Designing a Nanobody Against a Hemerythrin-Like Protein

A protein surface that mixes hydrocarbon with charge poses a chemical problem: a binder must cover the nonpolar side chains without stripping water from charged groups and leaving them unpartnered. The target here, a hemerythrin-like domain-containing protein from Rhodospirillales, offers such a surface, and the binder is a nanobody. Every structure and binding effect described below is inferred by computation, and none has been measured.

Target sequence: MIEINFPPLDSDHRFLMAMLDELARAAREGADANLLEDQSLEVTASLESHFAKEERMLEECLDAKRGQHMARHAELLDSMSAMNGAVLSALGPVGAYERVMSFANELALEVAAFDLEAAPGILALQKS

Starting nanobody: EVQLVESGGGLVQAGGSLRLSCVASGIDKSHRQQAWYRQPPGNERDWVATIYHRIYFYADSVKGRFTVSRDNAKNTLYLQMNSLEPEDTATYYCWDHRGEIWGQGTLVTVSS

Predicted complex (target, then binder):
Amino acid sequence: MIEINFPPLDSDHRFLMAMLDELARAAREGADANLLEDQSLEVTASLESHFAKEERMLEECLDAKRGQHMARHAELLDSMSAMNGAVLSALGPVGAYERVMSFANELALEVAAFDLEAAPGILALQKS
Amino acid sequence: EVQLVESGGGLVQAGGSLRLSCVASGIDKSHRQQAWYRQPPGNERDWVATIYHRIYFYADSVKGRFTVSRDNAKNTLYLQMNSLEPEDTATYYCWDHRGEIWGQGTLVTVSS
């Protein structure tokens, strides 16, 4: 069995924010629906992988709020998936930019909540 | 169906350089999140670098020595490895994130 050491959580967070910024930039520059769809799929895949990693860590440390974090993750994934190329194209450059940036802000709030609520328990488990 | 094939591995002296290639097939020319990983003998497979569009991230152990790049026209991911150290000895794998597909790997051996 091959164990894989994926990027650290902090690198994931910075990468996801950079990907969302690129999607927002592409939308504001008037990229066509196919490009926006492709970028949206890449962000979705990265977010799914990141949340799966966090959820495994929450389960391992038996975090008391893990159900709340998992529910927020599911809501964010639904919201991200809804920002497909057709939707972003239909909103126009300014509307699509604002929609993507609004999502990025929501993700940043969950990142901050995870750091405050779950990270101490996860760090204690990793040191044991 | 996505397939990834790595090449460019070999034996090199410490301080030397190598350039690895990963040719993808079954993918159009879209910008994909792709990465290099490496697995030292008997150890875990460790993340090395990730690329998406003009966004690049590196593991701390390779920053400043390794450069990831992509030629979209050739559907090829590259890893330029400079200032190689014996600790860089590993099988290097490319990874396509959305496809969840690994290549078969290319062995890099760095002799002291």

Residues are numbered sequentially along each chain, without an antibody numbering scheme. The target presents a helical face on which Phe15, Ala18 and Met19 lie near Arg14, Glu22, Asp38 and Glu42. The nanobody's three complementarity-determining regions (CDRs) meet this face, while its framework lies along the target's N-terminal segment. Each candidate carries one or more mutations and is compared with the incumbent, the best design so far.

1. If F57Y/R98G goes ahead, the incumbent is predicted to remain by far the better binder. The binder's Phe57, in CDR2, rests against the target's Ser11, Arg14 and Phe15, while Arg98, in CDR3, forms salt bridges with the target's Asp38 and Glu42. The candidate has no reliable modelled pose. Tyrosine adds only a hydroxyl, whereas glycine removes an entire charged side chain, so the latter is the likelier culprit, although the two are not separated.

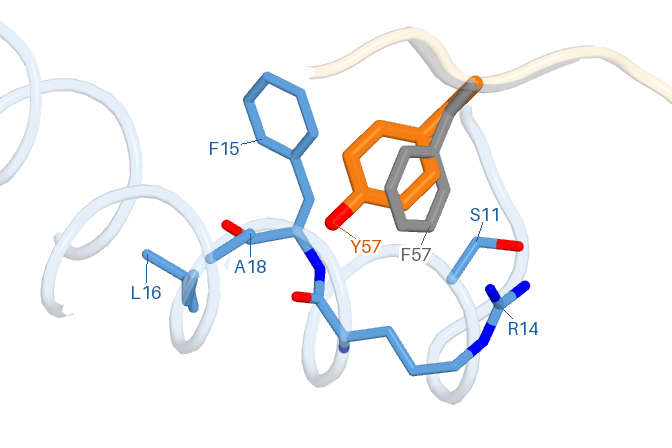
F57Y overlaid on the incumbent's pose near Ser11, Arg14 and Phe15, with the old side chain gray, the new one orange and target residues blue. Each close-up shows one of several predicted models, with close polar atoms joined by dashes; some don't hold up in repeat predictions, and the text doesn't count them.

2. For Y52V, the computed verdict is much weaker binding. The binder's Tyr52, in CDR2, spans the target's Phe15, Met19 and Glu42, and with valine no convincing complex emerges. Valine is hydrophobic but short and branched, and probably cannot cover the surface that the ring does.

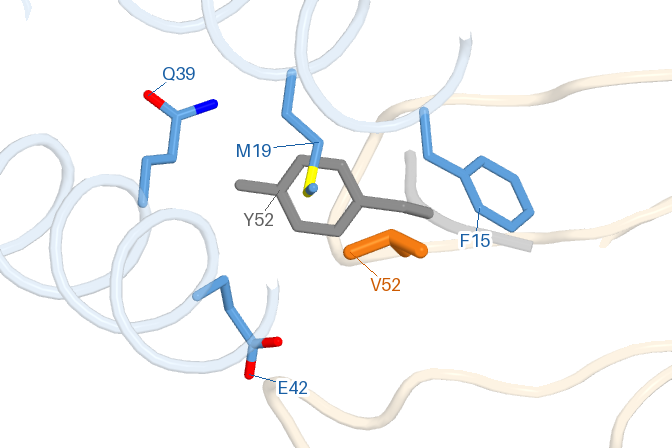
Y52V beside the target's Phe15, Met19, Gln39 and Glu42.

3. What S30A/R32P/Y52H does to predicted binding is reduce it sharply. In the incumbent's CDR1, Ser30 hydrogen-bonds to the target's Asp38 and Arg32 pairs with Glu42. Neither alanine nor proline can make these side-chain bonds, and histidine offers a smaller, more polar ring at position 52. The candidate cannot be placed with confidence, and any of the three mutations may contribute.

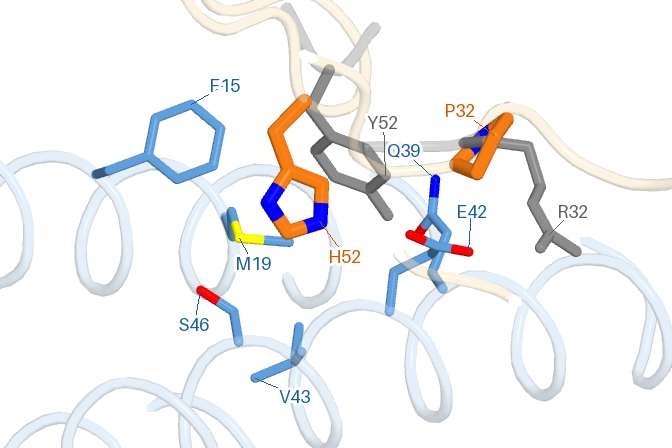
Y52H and R32P overlaid on the incumbent's pose near the target's Phe15, Met19, Glu42 and Ser46.

4. The K29S/H97Q variant is expected to gain affinity, and it becomes the incumbent. Position 29, in CDR1, has no stable target contact as either lysine or serine. In CDR3, His97 touches the target's Ala45 and Ser46 and hydrogen-bonds to the Ala45 backbone, whereas Gln97 keeps only the packing against Ala45. Elsewhere, the binder's His31 settles against the target's Leu35. These contacts do not clearly explain the gain, and neither mutation can be credited alone.

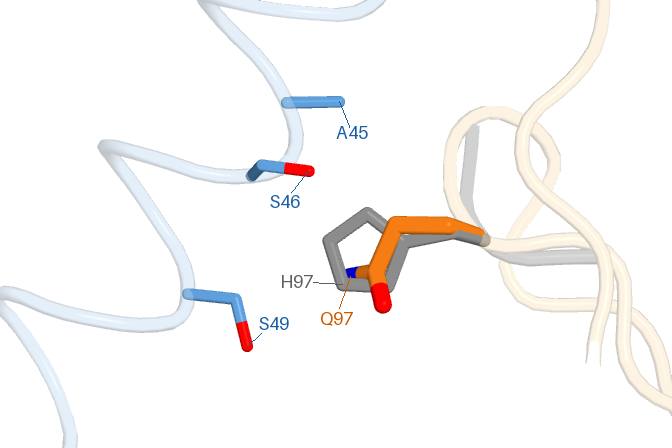
H97Q beside the target's Ala45, Ser46 and Ser49.

5. As for F57D, the binder ends up with better predicted binding, and the mutation is carried forward. Phenylalanine merely leans on the target's Arg14 and Phe15. Aspartate still touches Phe15, but also forms a salt bridge with Arg14 and a hydrogen bond with Ser11, while the binder's Gln33 gains contact with Met19. A carboxylate plausibly suits this polar margin of the hydrophobic patch better than a ring does.

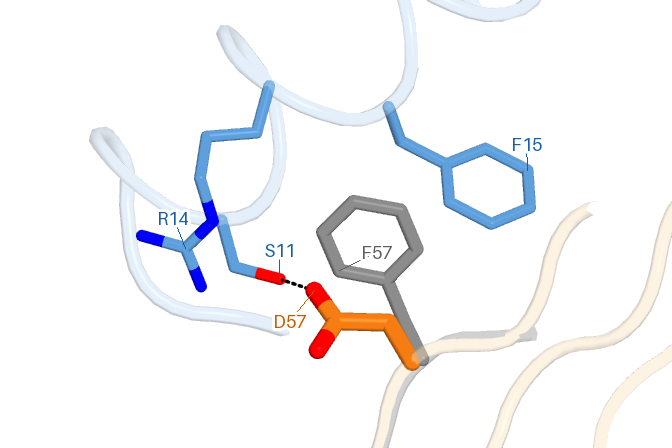
F57D beside the target's Ser11, Arg14 and Phe15.

6. In the presence of R32L/Q33K/R98Y, modelled binding appears greatly diminished, and no dependable pose is found. The incumbent's Arg32 and Arg98 both pair with the target's Glu42, and Gln33 lies against Phe15 and Met19 while hydrogen-bonding to Ser46. The candidate removes both arginines from the acidic patch and puts a charge where glutamine meets nonpolar side chains. Either change could be costly.

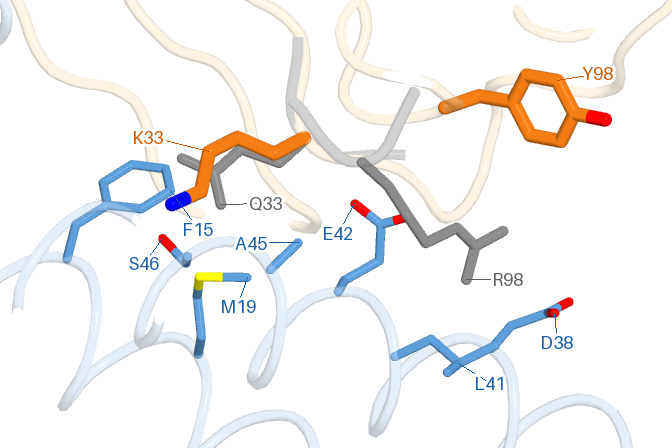
Q33K and R98Y overlaid on the incumbent's pose near the target's Phe15, Met19, Asp38 and Glu42.

7. If H31N is introduced, the candidate is predicted roughly to match the incumbent, which stays. The binder's His31 rests on the target's Leu35, whereas asparagine only grazes Leu35, Asp38 and Glu42. Since loosening this CDR1 contact costs so little, it is probably peripheral.

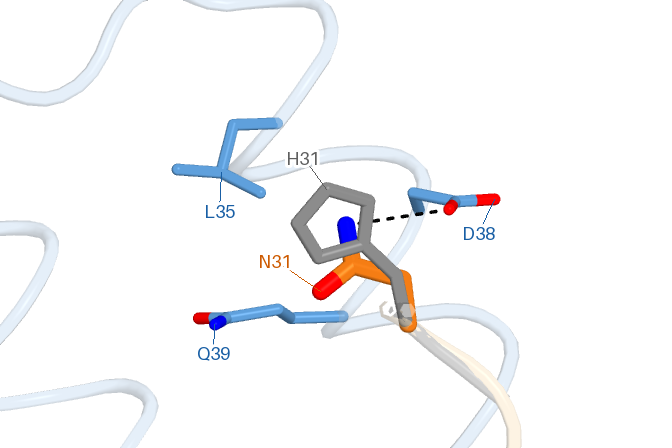
H31N beside the target's Leu35, Asp38 and Gln39.

8. The predicted verdict on Y52R/I55T/Y56E is far poorer binding. In the incumbent's CDR2, Tyr52 and Ile55 together cover the target's Phe15, Ala18 and Met19, while Tyr56 just brushes Phe15. The candidate yields no trustworthy complex. A reasonable inference is that charged and polar replacements make a poor cover for this nonpolar patch, though their separate effects are unknown.

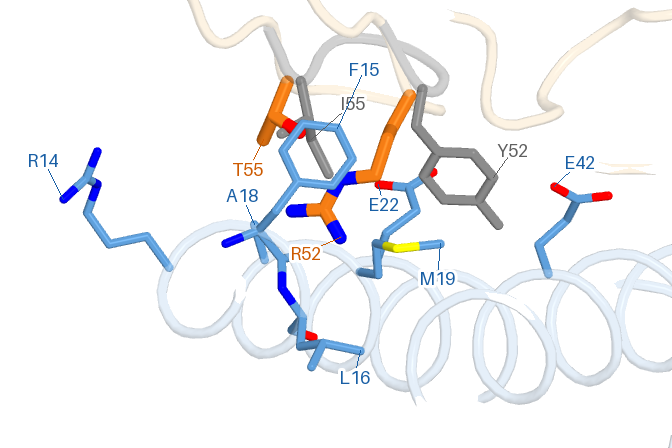
Y52R and I55T overlaid on the incumbent's pose near the target's Phe15, Ala18, Met19 and Glu22.

9. What T50S/R54H/D57M does to computed binding is essentially nothing, and the incumbent is retained. Within CDR2, Ser50 touches the target's Phe15 as threonine does. His54 gives up arginine's salt bridge with Glu22, but also escapes a nearby like charge, the target's Arg25. Met57 replaces aspartate's polar bonds with packing along Ser11, Arg14 and Phe15. The effects may offset one another, but neither salt bridge seems indispensable.

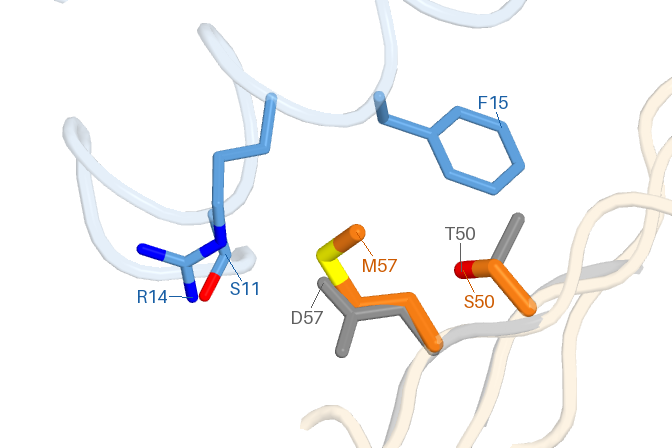
D57M and T50S near the target's Ser11, Arg14 and Phe15.

10. The Q33L/H53I/Y56I variant is predicted to gain affinity, and it takes over as the incumbent. The binder's Leu33 loses glutamine's hydrogen bond to the target's Ser46, but keeps the backbone bond to Glu42 and nestles against Phe15, Met19 and Glu42. Ile53 lies against Glu22 and Gln39 without histidine's hydrogen bond to the latter, and position 56 still only skims Phe15.

Neighbouring binder residues also adjust: Gln97 gains hydrogen bonds to Glu42 and Ser46, Arg32 lets go of Glu42, and Arg98 leaves Ala45. Leucine may suit the nonpolar patch while Gln97 takes over the polar role, but the gain belongs to the three mutations together.

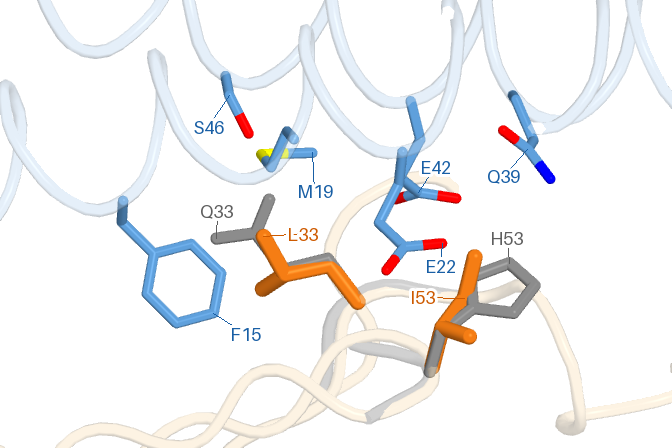
Q33L and H53I near the target's Phe15, Met19, Glu22, Gln39 and Glu42.

11. As for R54D/I55L/R98F, the binder ends up binding worse in the model. Its Asp54 makes no lasting contact where arginine pairs with the target's Glu22. Leu55 shifts toward Arg14, keeping Phe15 but leaving Ala18 and Met19. Phe98 lies along Leu41, Glu42 and Ala45, yet cannot form arginine's salt bridges. The binder's Leu33 also slips off Met19 and Glu42. New contacts, from His31 to Glu22 and from Tyr52 to Ala18, apparently fail to compensate.

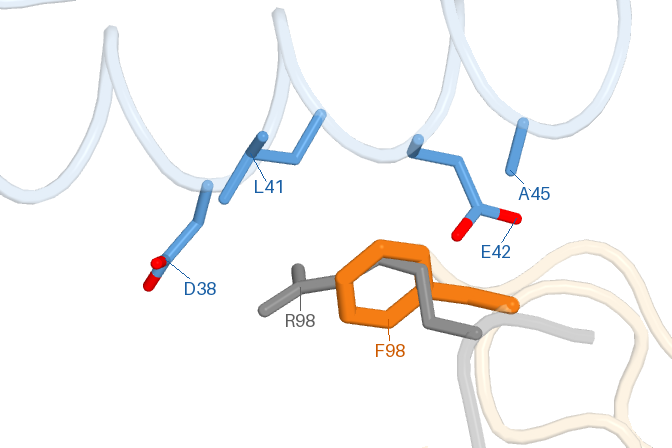
R98F beside the target's Asp38, Leu41, Glu42 and Ala45.

12. In the presence of I55P, predicted binding is much diminished. The binder's Ile55 covers the target's Phe15, Ala18 and Met19, whereas proline holds no steady contact. The binder's Tyr52 also moves off Phe15 toward Glu22, and Ile53 loses Gln39, although Trp47 now reaches Phe15 and His31 reaches Gln39. Proline probably both removes a hydrophobic contact and distorts CDR2.

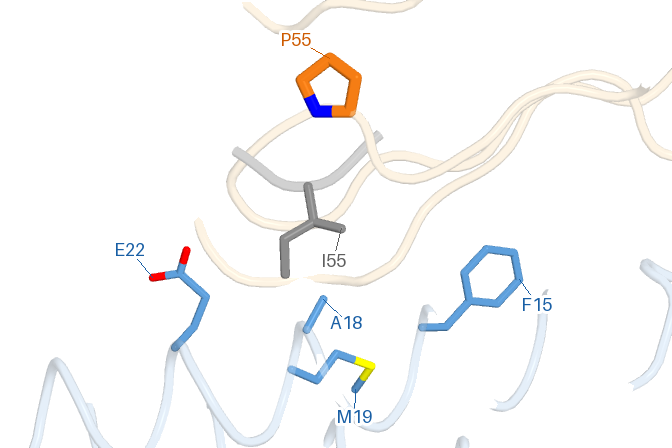
I55P beside the target's Phe15, Ala18, Met19 and Glu22.

13. If T50I/I55R/R98E is adopted, the incumbent is expected to be the far stronger binder. The mutations enlarge the residue at position 50 beside the target's Phe15, put a charge where Ile55 meets the nonpolar patch, and reverse the charge facing Asp38 and Glu42. No credible pose results. Crowding, charge burial and repulsion are all plausible causes.

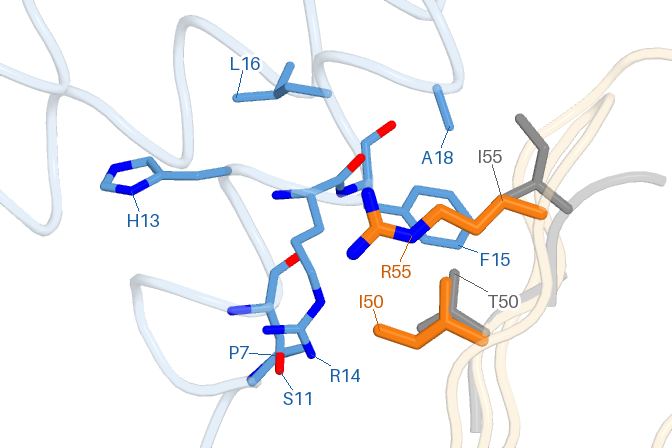
I55R and T50I overlaid on the incumbent's pose near the target's Pro7, Arg14, Phe15 and Ala18.

14. For T50Y, the modelled verdict is greatly worsened binding. The binder's Tyr50 retains threonine's contact with the target's Phe15 and extends to Pro7, but framework Arg45 loses its contact with the target's Ile2. Added contact need not mean better fit. Since serine is tolerated here in candidate 9, the likely explanation is that the space suits a small side chain and a ring wedges the partners out of position.

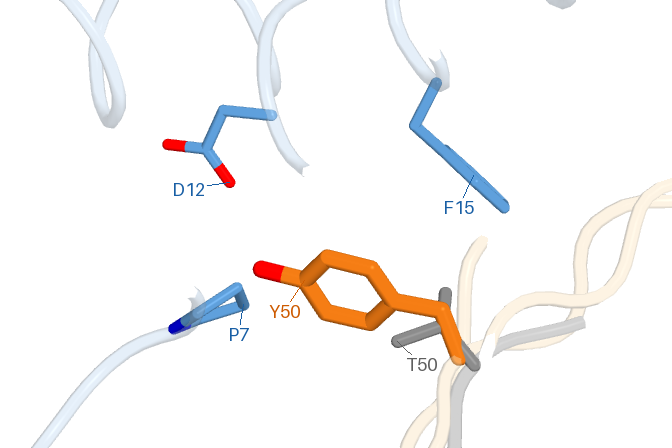
T50Y beside the target's Pro7, Asp12 and Phe15.

15. What Q34M/G99S/E100D does to predicted binding is very little, so the incumbent stands. Position 34, in CDR1, and positions 99 and 100, in CDR3, make no persistent target contact before or after mutation. The binder's Leu33 loses its packing against the target's Glu42, with no evident penalty.

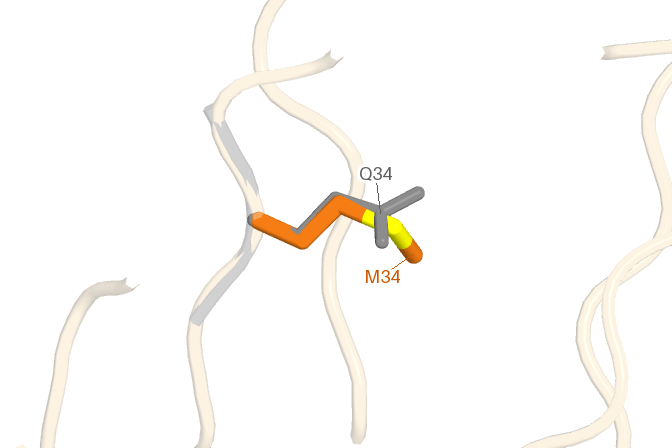
Q34M, with no target residue close enough to be drawn.

16. The T50I/Y52T/R98Q variant is predicted to lose much of its affinity, and its pose cannot be established. It adds bulk where the binder's Thr50 meets the target's Phe15, removes the Tyr52 ring from Phe15 and Met19, and neutralizes the charge that pairs with Asp38 and Glu42. Candidate 2 suggests that losing the ring could be enough by itself.

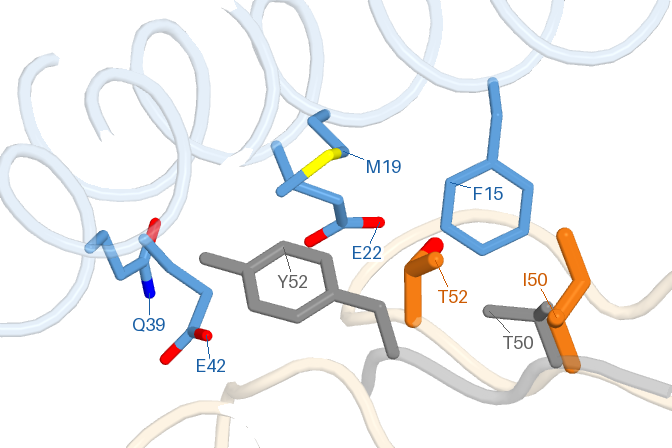
Y52T and T50I overlaid on the incumbent's pose near the target's Phe15, Met19 and Glu42.

The best design overall is candidate 10, which carries K29S/Q33L/H53I/Y56I/F57D/H97Q. It is predicted to bind far better than the starting nanobody, and its interface is modelled with confidence.

Final nanobody: EVQLVESGGGLVQAGGSLRLSCVASGIDSSHRLQAWYRQPPGNERDWVATIYIRIIDYADSVKGRFTVSRDNAKNTLYLQMNSLEPEDTATYYCWDQRGEIWGQGTLVTVSS

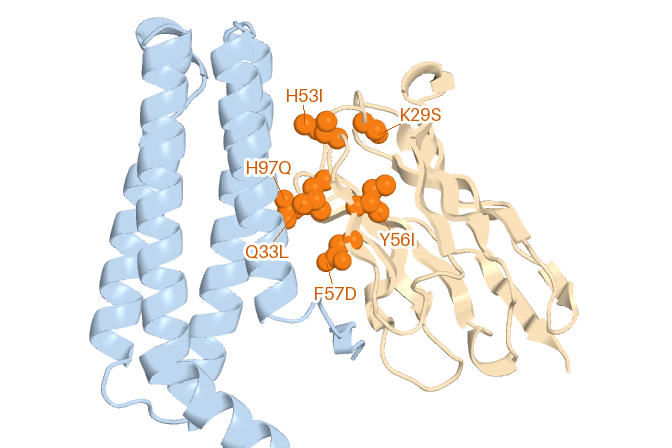
The whole final complex, with the target pale blue, the binder pale orange and side chains that differ from the start shown as orange spheres.

The predictions favor, first, a closely fitted nonpolar cover for the target's Phe15, Ala18 and Met19: tyrosine at binder position 52, isoleucine at 55 and a small residue at 50. Leu33 and Ile53 extend this cover, although they are supported only as part of a group. At the margin, Asp57 is preferred to phenylalanine, but its polar bonds are absent from the final model, which retains only its contact with Phe15, and methionine is tolerated alongside other mutations.

The target's Asp38 and Glu42 appear to want a positive partner, supplied by binder Arg98. Every candidate that replaces it fares worse, though none replaces it alone. Gln97 adds hydrogen bonds to Glu42 and Ser46. Framework residues Tyr37, Glu44 through Trp47, and Trp102 hold the target's Ile2 through Pro8 by packing and hydrogen bonds, and their importance is untested. Positions 31, 34, 99 and 100 tolerate the substitutions tried. The predictions argue against shrinking Tyr52, placing proline at 55 or adding bulk at 50 and, less directly, against putting charge on the nonpolar patch or removing it from position 98.